The target is a polymerase nucleotidyl transferase domain-containing protein.

Target sequence: MDKKYILDKLSQIDKNKYGIFEIGLFGSYAKDSADDDSDIDILVKLEFRKGMYQNFCELHKELEKSFNRKVDLIEKGTFDYKIKNNNVKEYKEKIKEEILGSVIYV

Starting binder sequence: SERERLREELYDLFEEFLKHEDDEARLRRLAERVAEIIERLDPEVARLIAEAVENGNPRAAISHAISFNANGDPGKGVRIALR

A model of the two together, with the target as the first chain:
Amino acid sequence: MDKKYILDKLSQIDKNKYGIFEIGLFGSYAKDSADDDSDIDILVKLEFRKGMYQNFCELHKELEKSFNRKVDLIEKGTFDYKIKNNNVKEYKEKIKEEILGSVIYV
Amino acid sequence: SERERLREELYDLFEEFLKHEDDEARLRRLAERVAEIIERLDPEVARLIAEAVENGNPRAAISHAISFNANGDPGKGVRIALR
Repeated sequence: MDKKYILDKLSQIDKNKYGIFEIGLFGSYAKDSADDDSDIDILVKLEFRKGMYQNFCELHKELEKSFNRKVDLIEKGTFDYKIKNNNVKEYKEKIKEEILGSVIYV
Repeated sequence: SERERLREELYDLFEEFLKHEDDEARLRRLAERVAEIIERLDPEVARLIAEAVENGNPRAAISHAISFNANGDPGKGVRIALR
């Protein structure tokens, strides 16, 4: 299991079937620091409408079956909150930017 | 089990949320209700979802809850995103 194989399989997912706007790899595989026990971290942005949760669950099952490994599937909206008081934690915004900047989209 | 029952209740709420995606005030109230249910499963995650509602739009809170509930047990990527 390597990064190139994962990205190739992600590029073959039928985006229309699941309402996918964006899908990409992040985490240890994207950073080339994964080992044989590493989970596969996938970020997805889905159309926000009825059926979204069913689509998320079905996509998650397809990915785990395709890779025969645990997949952490994260909906990108998880990162859309903004701290309205920017004086609270500047470093939290930097950490989010580092995570999102590491995503390899297909 | 109580955990499975609560997860099924959350599934129904997620589908109800998404019938009203154009009504931000209603989505906010529903996201707060989801956080109340998740409190019984994982109080720390419920707090983070409530914080997302206060600091962002209710869609962010829903995305967070969907990711938590579908993965069953947050993986490294989810825990990093929650920090």

All structures and binding effects described here are computed predictions, not measurements.

The first design carries I62L and is predicted to bind more loosely than the starting binder, which remains the working design. The mutation shifts the branch point of a hydrophobic side chain in helix 4. Neither binder can be placed reliably on the target, so contacts offer no explanation.

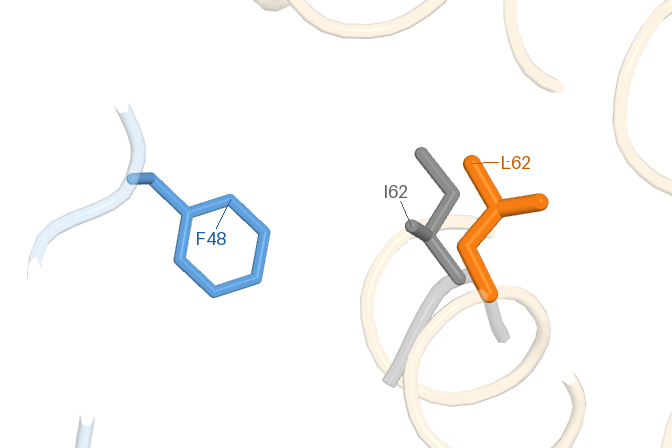
I62L beside target F48, with the old side chain in gray, the new one in orange and the target in blue. These views use one predicted model apiece and draw its polar contacts as dashes; the text goes by what most predictions agree on, which may be fewer bonds.

With Y11E and S67F in place, predicted binding falls. Helix 1 trades an aromatic ring for a charge, and helix 4 trades a small hydroxyl side chain for a ring. The binding mode remains uncertain, and neither mutation can be singled out.

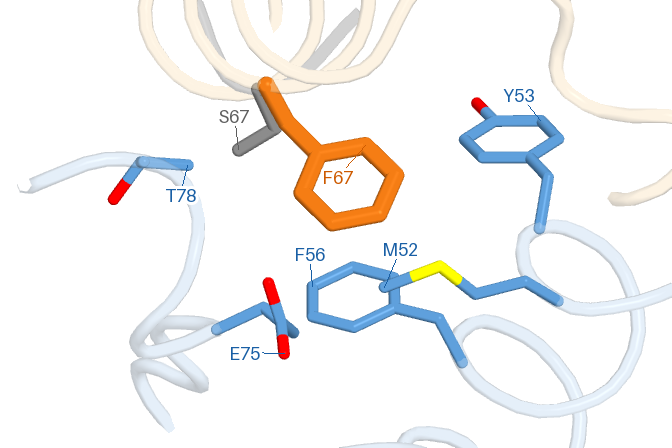
S67F near target M52, Y53, F56 and E75, with the old binder laid onto the new pose.

Our calculations indicate that E15N with S63Q disfavors complex formation. These mutations put amides in helices 1 and 4, but there is no dependable interface from which to read a cause.

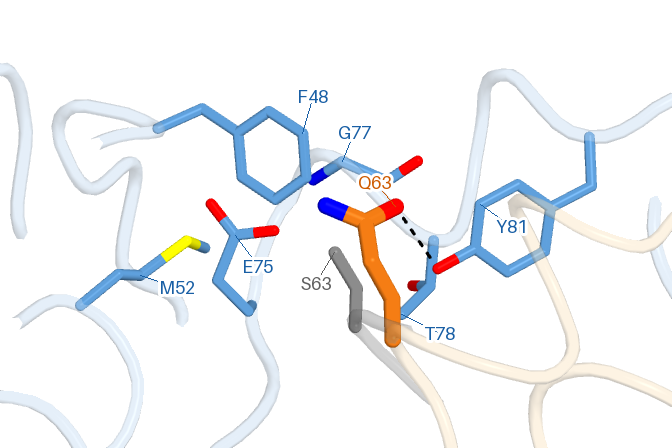
S63Q among target E75, G77, T78 and Y81.

The binder bearing K19D and A60E is predicted to outperform the working design, and replaces it. A well-defined complex now appears: D19 in helix 1 forms a salt bridge with target K50, and E60 in helix 4 lies against target T78, D80 and Y81. The original lysine may have been repelled by K50, and glutamate reaches farther than alanine, though the two contributions cannot be separated.

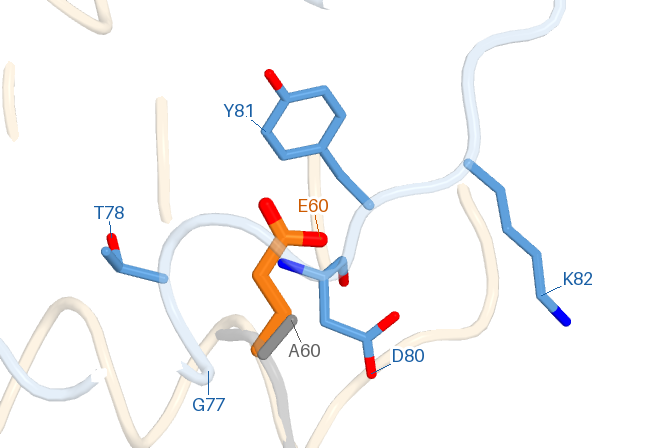
A60E beside target T78, D80 and Y81.

The design with Y11W and E15L is predicted to be far looser than the working design. In helix 1, Y11 rests against target Y53 and Q54 and hydrogen-bonds to Q54, which binder E15 only grazes. The mutations remove a hydroxyl and a carboxylate while adding hydrophobic bulk, and the binder's placement becomes uncertain.

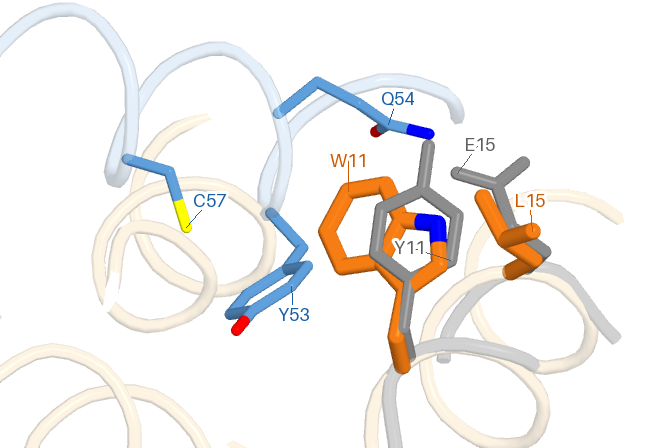
Y11W and E15L laid onto the earlier pose, near target Y53, Q54 and C57.

With E60L and N71S in helix 4, predicted binding falls sharply and the complex is no longer well defined. Leucine replaces the acid next to target T78, D80 and Y81. Binder N71 hydrogen-bonds to target H60 and the backbone of target L73, and serine may be too short to reach both.

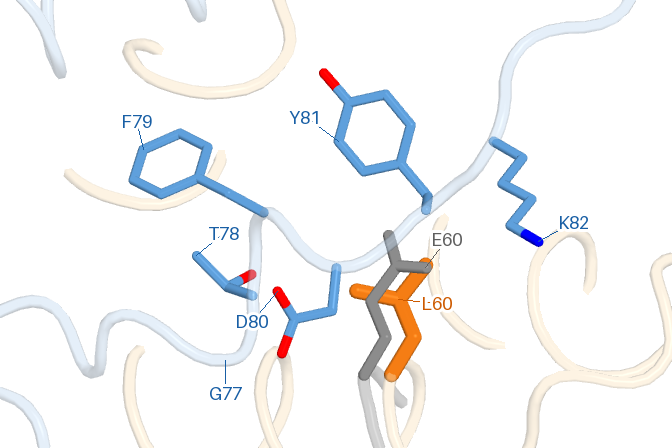
E60L beside target T78, D80 and Y81.

Our calculations indicate that G77A strongly disfavors complex formation. Binder G77, in helix 5, makes only glancing contact with target F26 and D41, yet one added methyl group leaves no reliable pose. The site may lack room for a side chain, or may need the backbone freedom of glycine.

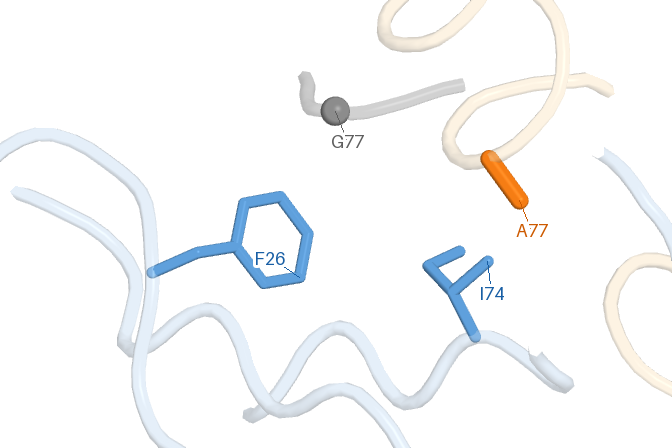
G77A laid onto the earlier pose, near target F26 and I74.

The binder bearing F14Y and S63F is predicted to underperform the working design by a wide margin, with no settled placement. F14 in helix 1 leans on target Y53, while S63 in helix 4 hydrogen-bonds to target E75 and sits against target G77. Phenylalanine cannot make that bond and may crowd the site, although the new hydroxyl at position 14 could also contribute.

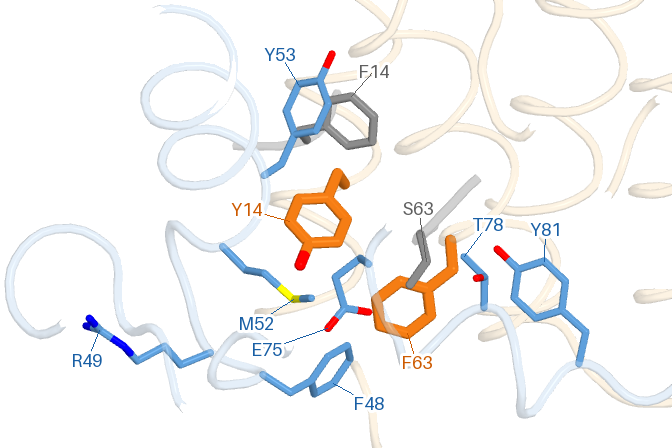
S63F and F14Y with target F48, M52, Y53 and E75.

The design with I66F and N69L is expected to bind much more loosely, and its interface is unresolved. In helix 4, I66 fits against a hydrophobic patch of target M52, Y53 and F56, and N69 hydrogen-bonds to that same tyrosine. A rigid ring may fit the patch poorly, and leucine cannot supply the bond.

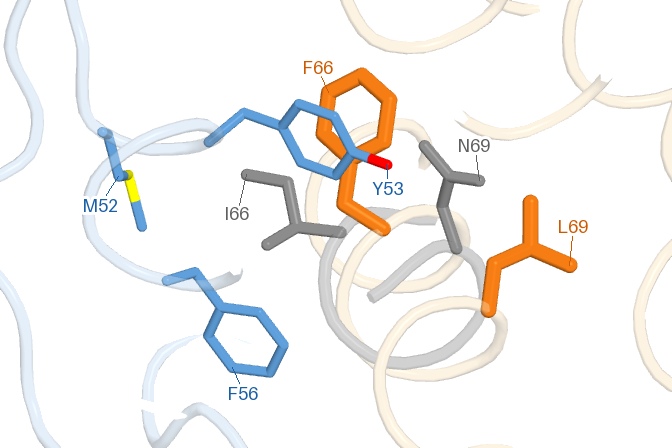
I66F and N69L facing target M52, Y53 and F56.

With S63R and I66S in place, predicted binding drops steeply and no clear pose remains. Serine offers little to the hydrophobic patch that binder I66 covers. Arginine could in principle pair with target E75, but may be too large for the space that binder S63 occupies.

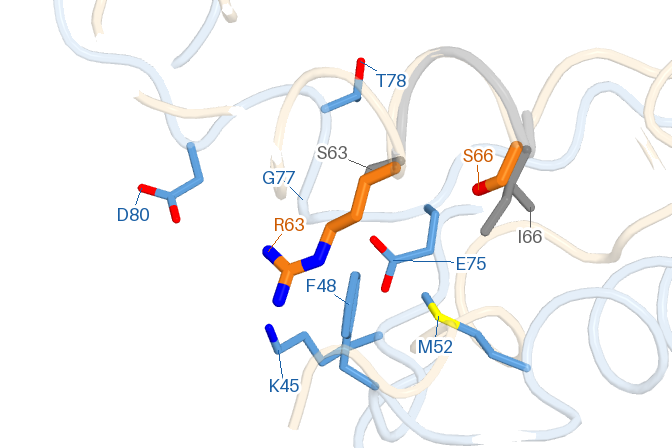
S63R and I66S laid onto the earlier pose, near target M52, E75 and G77.

Our calculations indicate that E15A strongly disfavors complex formation, leaving the binding mode undefined. The faint contact between binder E15 and target Q54 does not explain so large an effect. The glutamate's charge or reach may matter more than this pose shows.

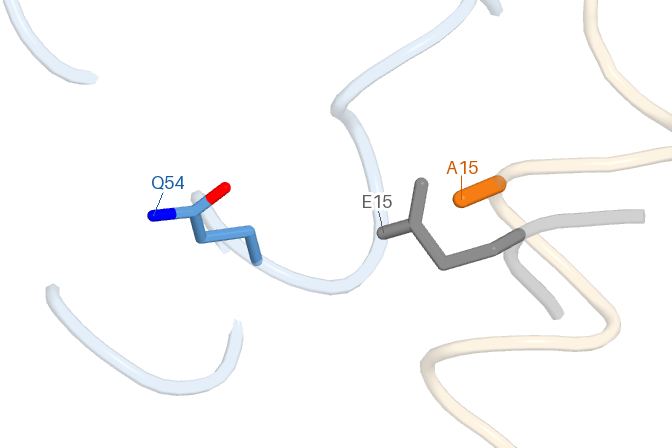
E15A beside target Q54.

The binder bearing Y11G and F17A is predicted to outperform the working design by a wide margin, and both helix 1 mutations are carried forward. Position 11 gives up its hydrogen bond to target Q54 and now only brushes target Y53. A17 lightly touches target F48, whereas F17 has no consistent target contact. Elsewhere, binder E15 and L18 gain packing against target Y53 and binder N57 bonds to the backbone of target K82, while the D19 salt bridge is lost. Removing the rings may let helix 1 settle differently against the target, but neither mutation is tested alone.

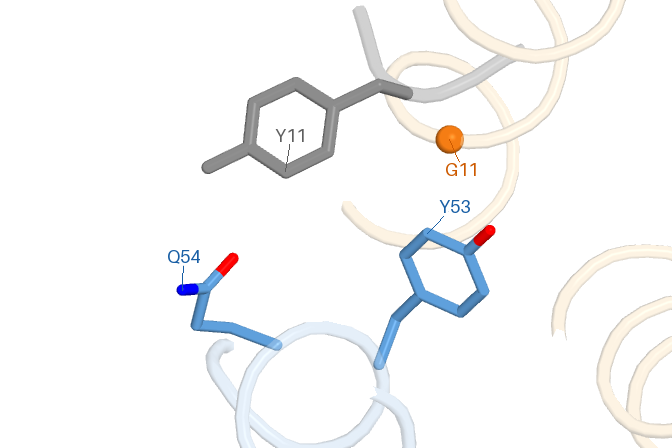
Y11G beside target Y53 and Q54.

The design with N71Y and A81V is predicted to be far looser than the new working design and cannot be placed with confidence. Tyrosine is unlikely to reproduce the bonds from binder N71 to target H60 and L73. In helix 5, A81 already meets target I74 and F79, so a branched valine may overfill that spot.

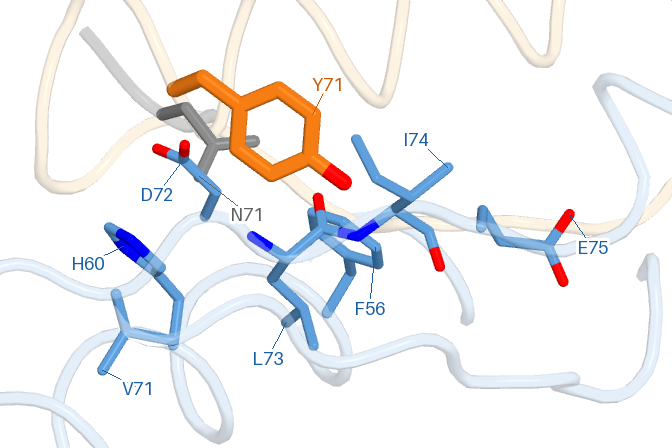
N71Y laid onto the earlier pose, near target F56, H60 and L73.

With R59Y and S67R in helix 4, computed binding falls heavily and the pose becomes unreliable. R59 lies against target F48, while S67 touches target I74 and hydrogen-bonds to the backbone of target E75. So close an approach to the main chain probably leaves little room for arginine, though either mutation could be responsible.

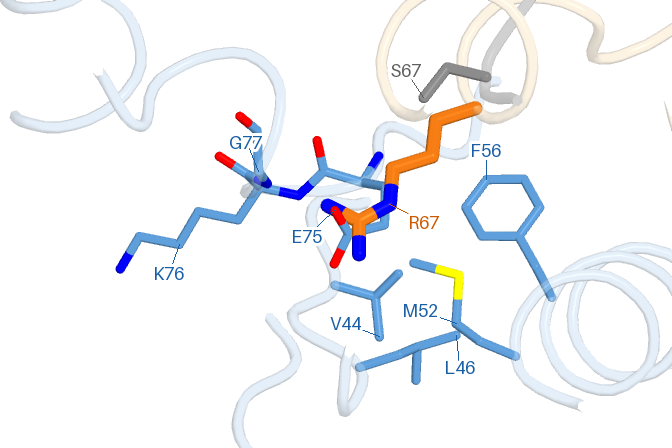
S67R laid onto the earlier pose, near target M52, F56 and E75.

Our calculations indicate that E54W with N69H strongly disfavors complex formation, and no defined interface survives. E54 in helix 3 has no lasting contact with the target, whereas binder N69 hydrogen-bonds to target Y53. Histidine may miss the geometry of that bond, but an indirect effect of the tryptophan cannot be excluded.

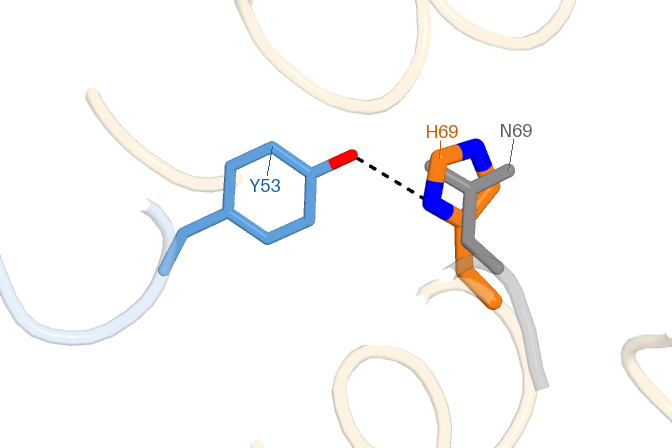
N69H beside target Y53.

The binder bearing E60Q is predicted to outperform the working design, and takes its place. E60 at this stage contacts only target Y81, while Q60 also packs against target T78 and hydrogen-bonds to its backbone. An amide can donate a hydrogen bond where a carboxylate cannot, and it may also ease repulsion from target D80. Binder H64 gains a backbone hydrogen bond with target T78, and binder D73 a salt bridge with target K70. Binder N57 moves its bond from the backbone of target K82 to that of D80 and leaves Y81, while binder L18 loses contact with target Y53.

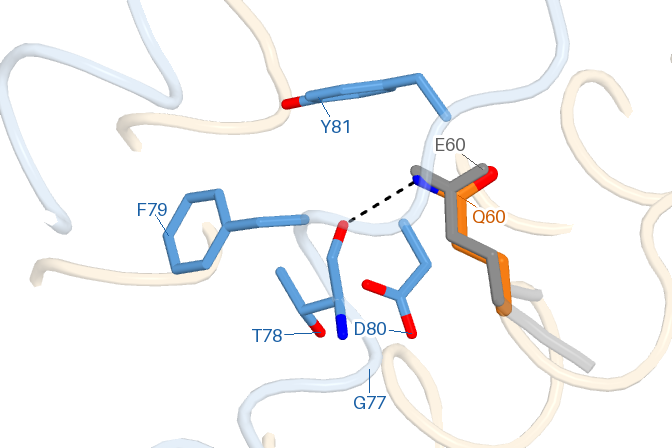
E60Q beside target T78, D80 and Y81.

The design with I66Y and K76Y is predicted to bind far more loosely, without a trustworthy pose. Position 66 again presents a ring to target M52, Y53 and F56. K76 in helix 5 lies against target F26 and forms a salt bridge with target D41, a charge pairing that tyrosine cannot keep.

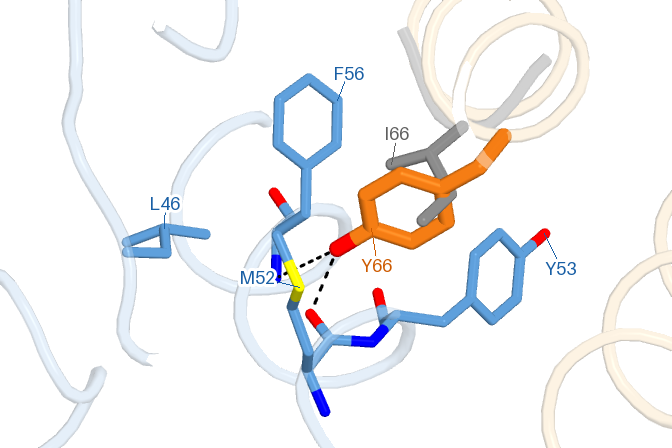
I66Y facing target L46, M52, Y53 and F56.

With E15V and L18Y in helix 1, predicted binding falls sharply, although the complex stays defined. In the working design, E15 hydrogen-bonds to the backbone of target G51, Y53 and Q54, whereas V15 merely skims the latter two. Y18 keeps the leucine's contacts with target F48, R49, K50 and M52 and adds Y53. Binder N71 gains contact with target D72 but loses its bond to H60. The binder also loses the packing of D19 against target K50 and the backbone bond between H64 and target T78. Removal of the glutamate's bonds is a plausible cause, consistent with E15A, but L18Y may share in the effect.

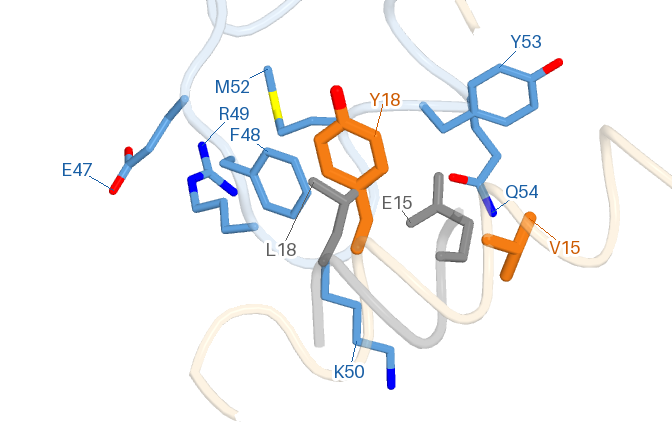
L18Y and E15V with target F48, K50, M52, Y53 and Q54.

The best design overall carries Y11G, F17A, K19D and A60Q, and is predicted to bind far better than the starting binder.

Final sequence: SERERLREELGDLFEEALDHEDDEARLRRLAERVAEIIERLDPEVARLIAEAVENGNPRQAISHAISFNANGDPGKGVRIALR

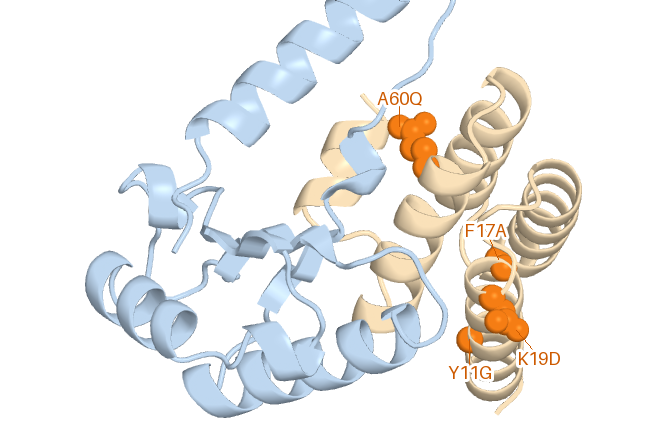
The whole final complex, with the target in pale blue, the binder in pale orange and side chains that differ from the start as orange spheres.

The predictions favor an interface centered on binder helix 4, with an aliphatic I66 against target M52, Y53 and F56 and compact polar side chains around it. These are S63 and S67 at target E75, N69 at target Y53, and N71 at target H60 and L73. Position 60, next to target T78, D80 and Y81, does better with a neutral amide than with an acid.

In helix 1, the predictions favor a glutamate at position 15 to engage the target backbone, with L18 against target F48 and M52. Small residues at 11 and 17 and aspartate at 19 are also favored, although each is supported only as part of a pair. In helix 5, the preferred arrangement keeps a positive K76 opposite target D41, glycine at 77 and a small residue at 81.

The changes to avoid are removing the carboxylate at binder position 15 and adding a side chain at 77. On the less direct evidence of paired mutations, the predictions also argue against bulky residues at 63 and 67, aromatic or small polar residues at 66, and replacement of the asparagines at 69 and 71.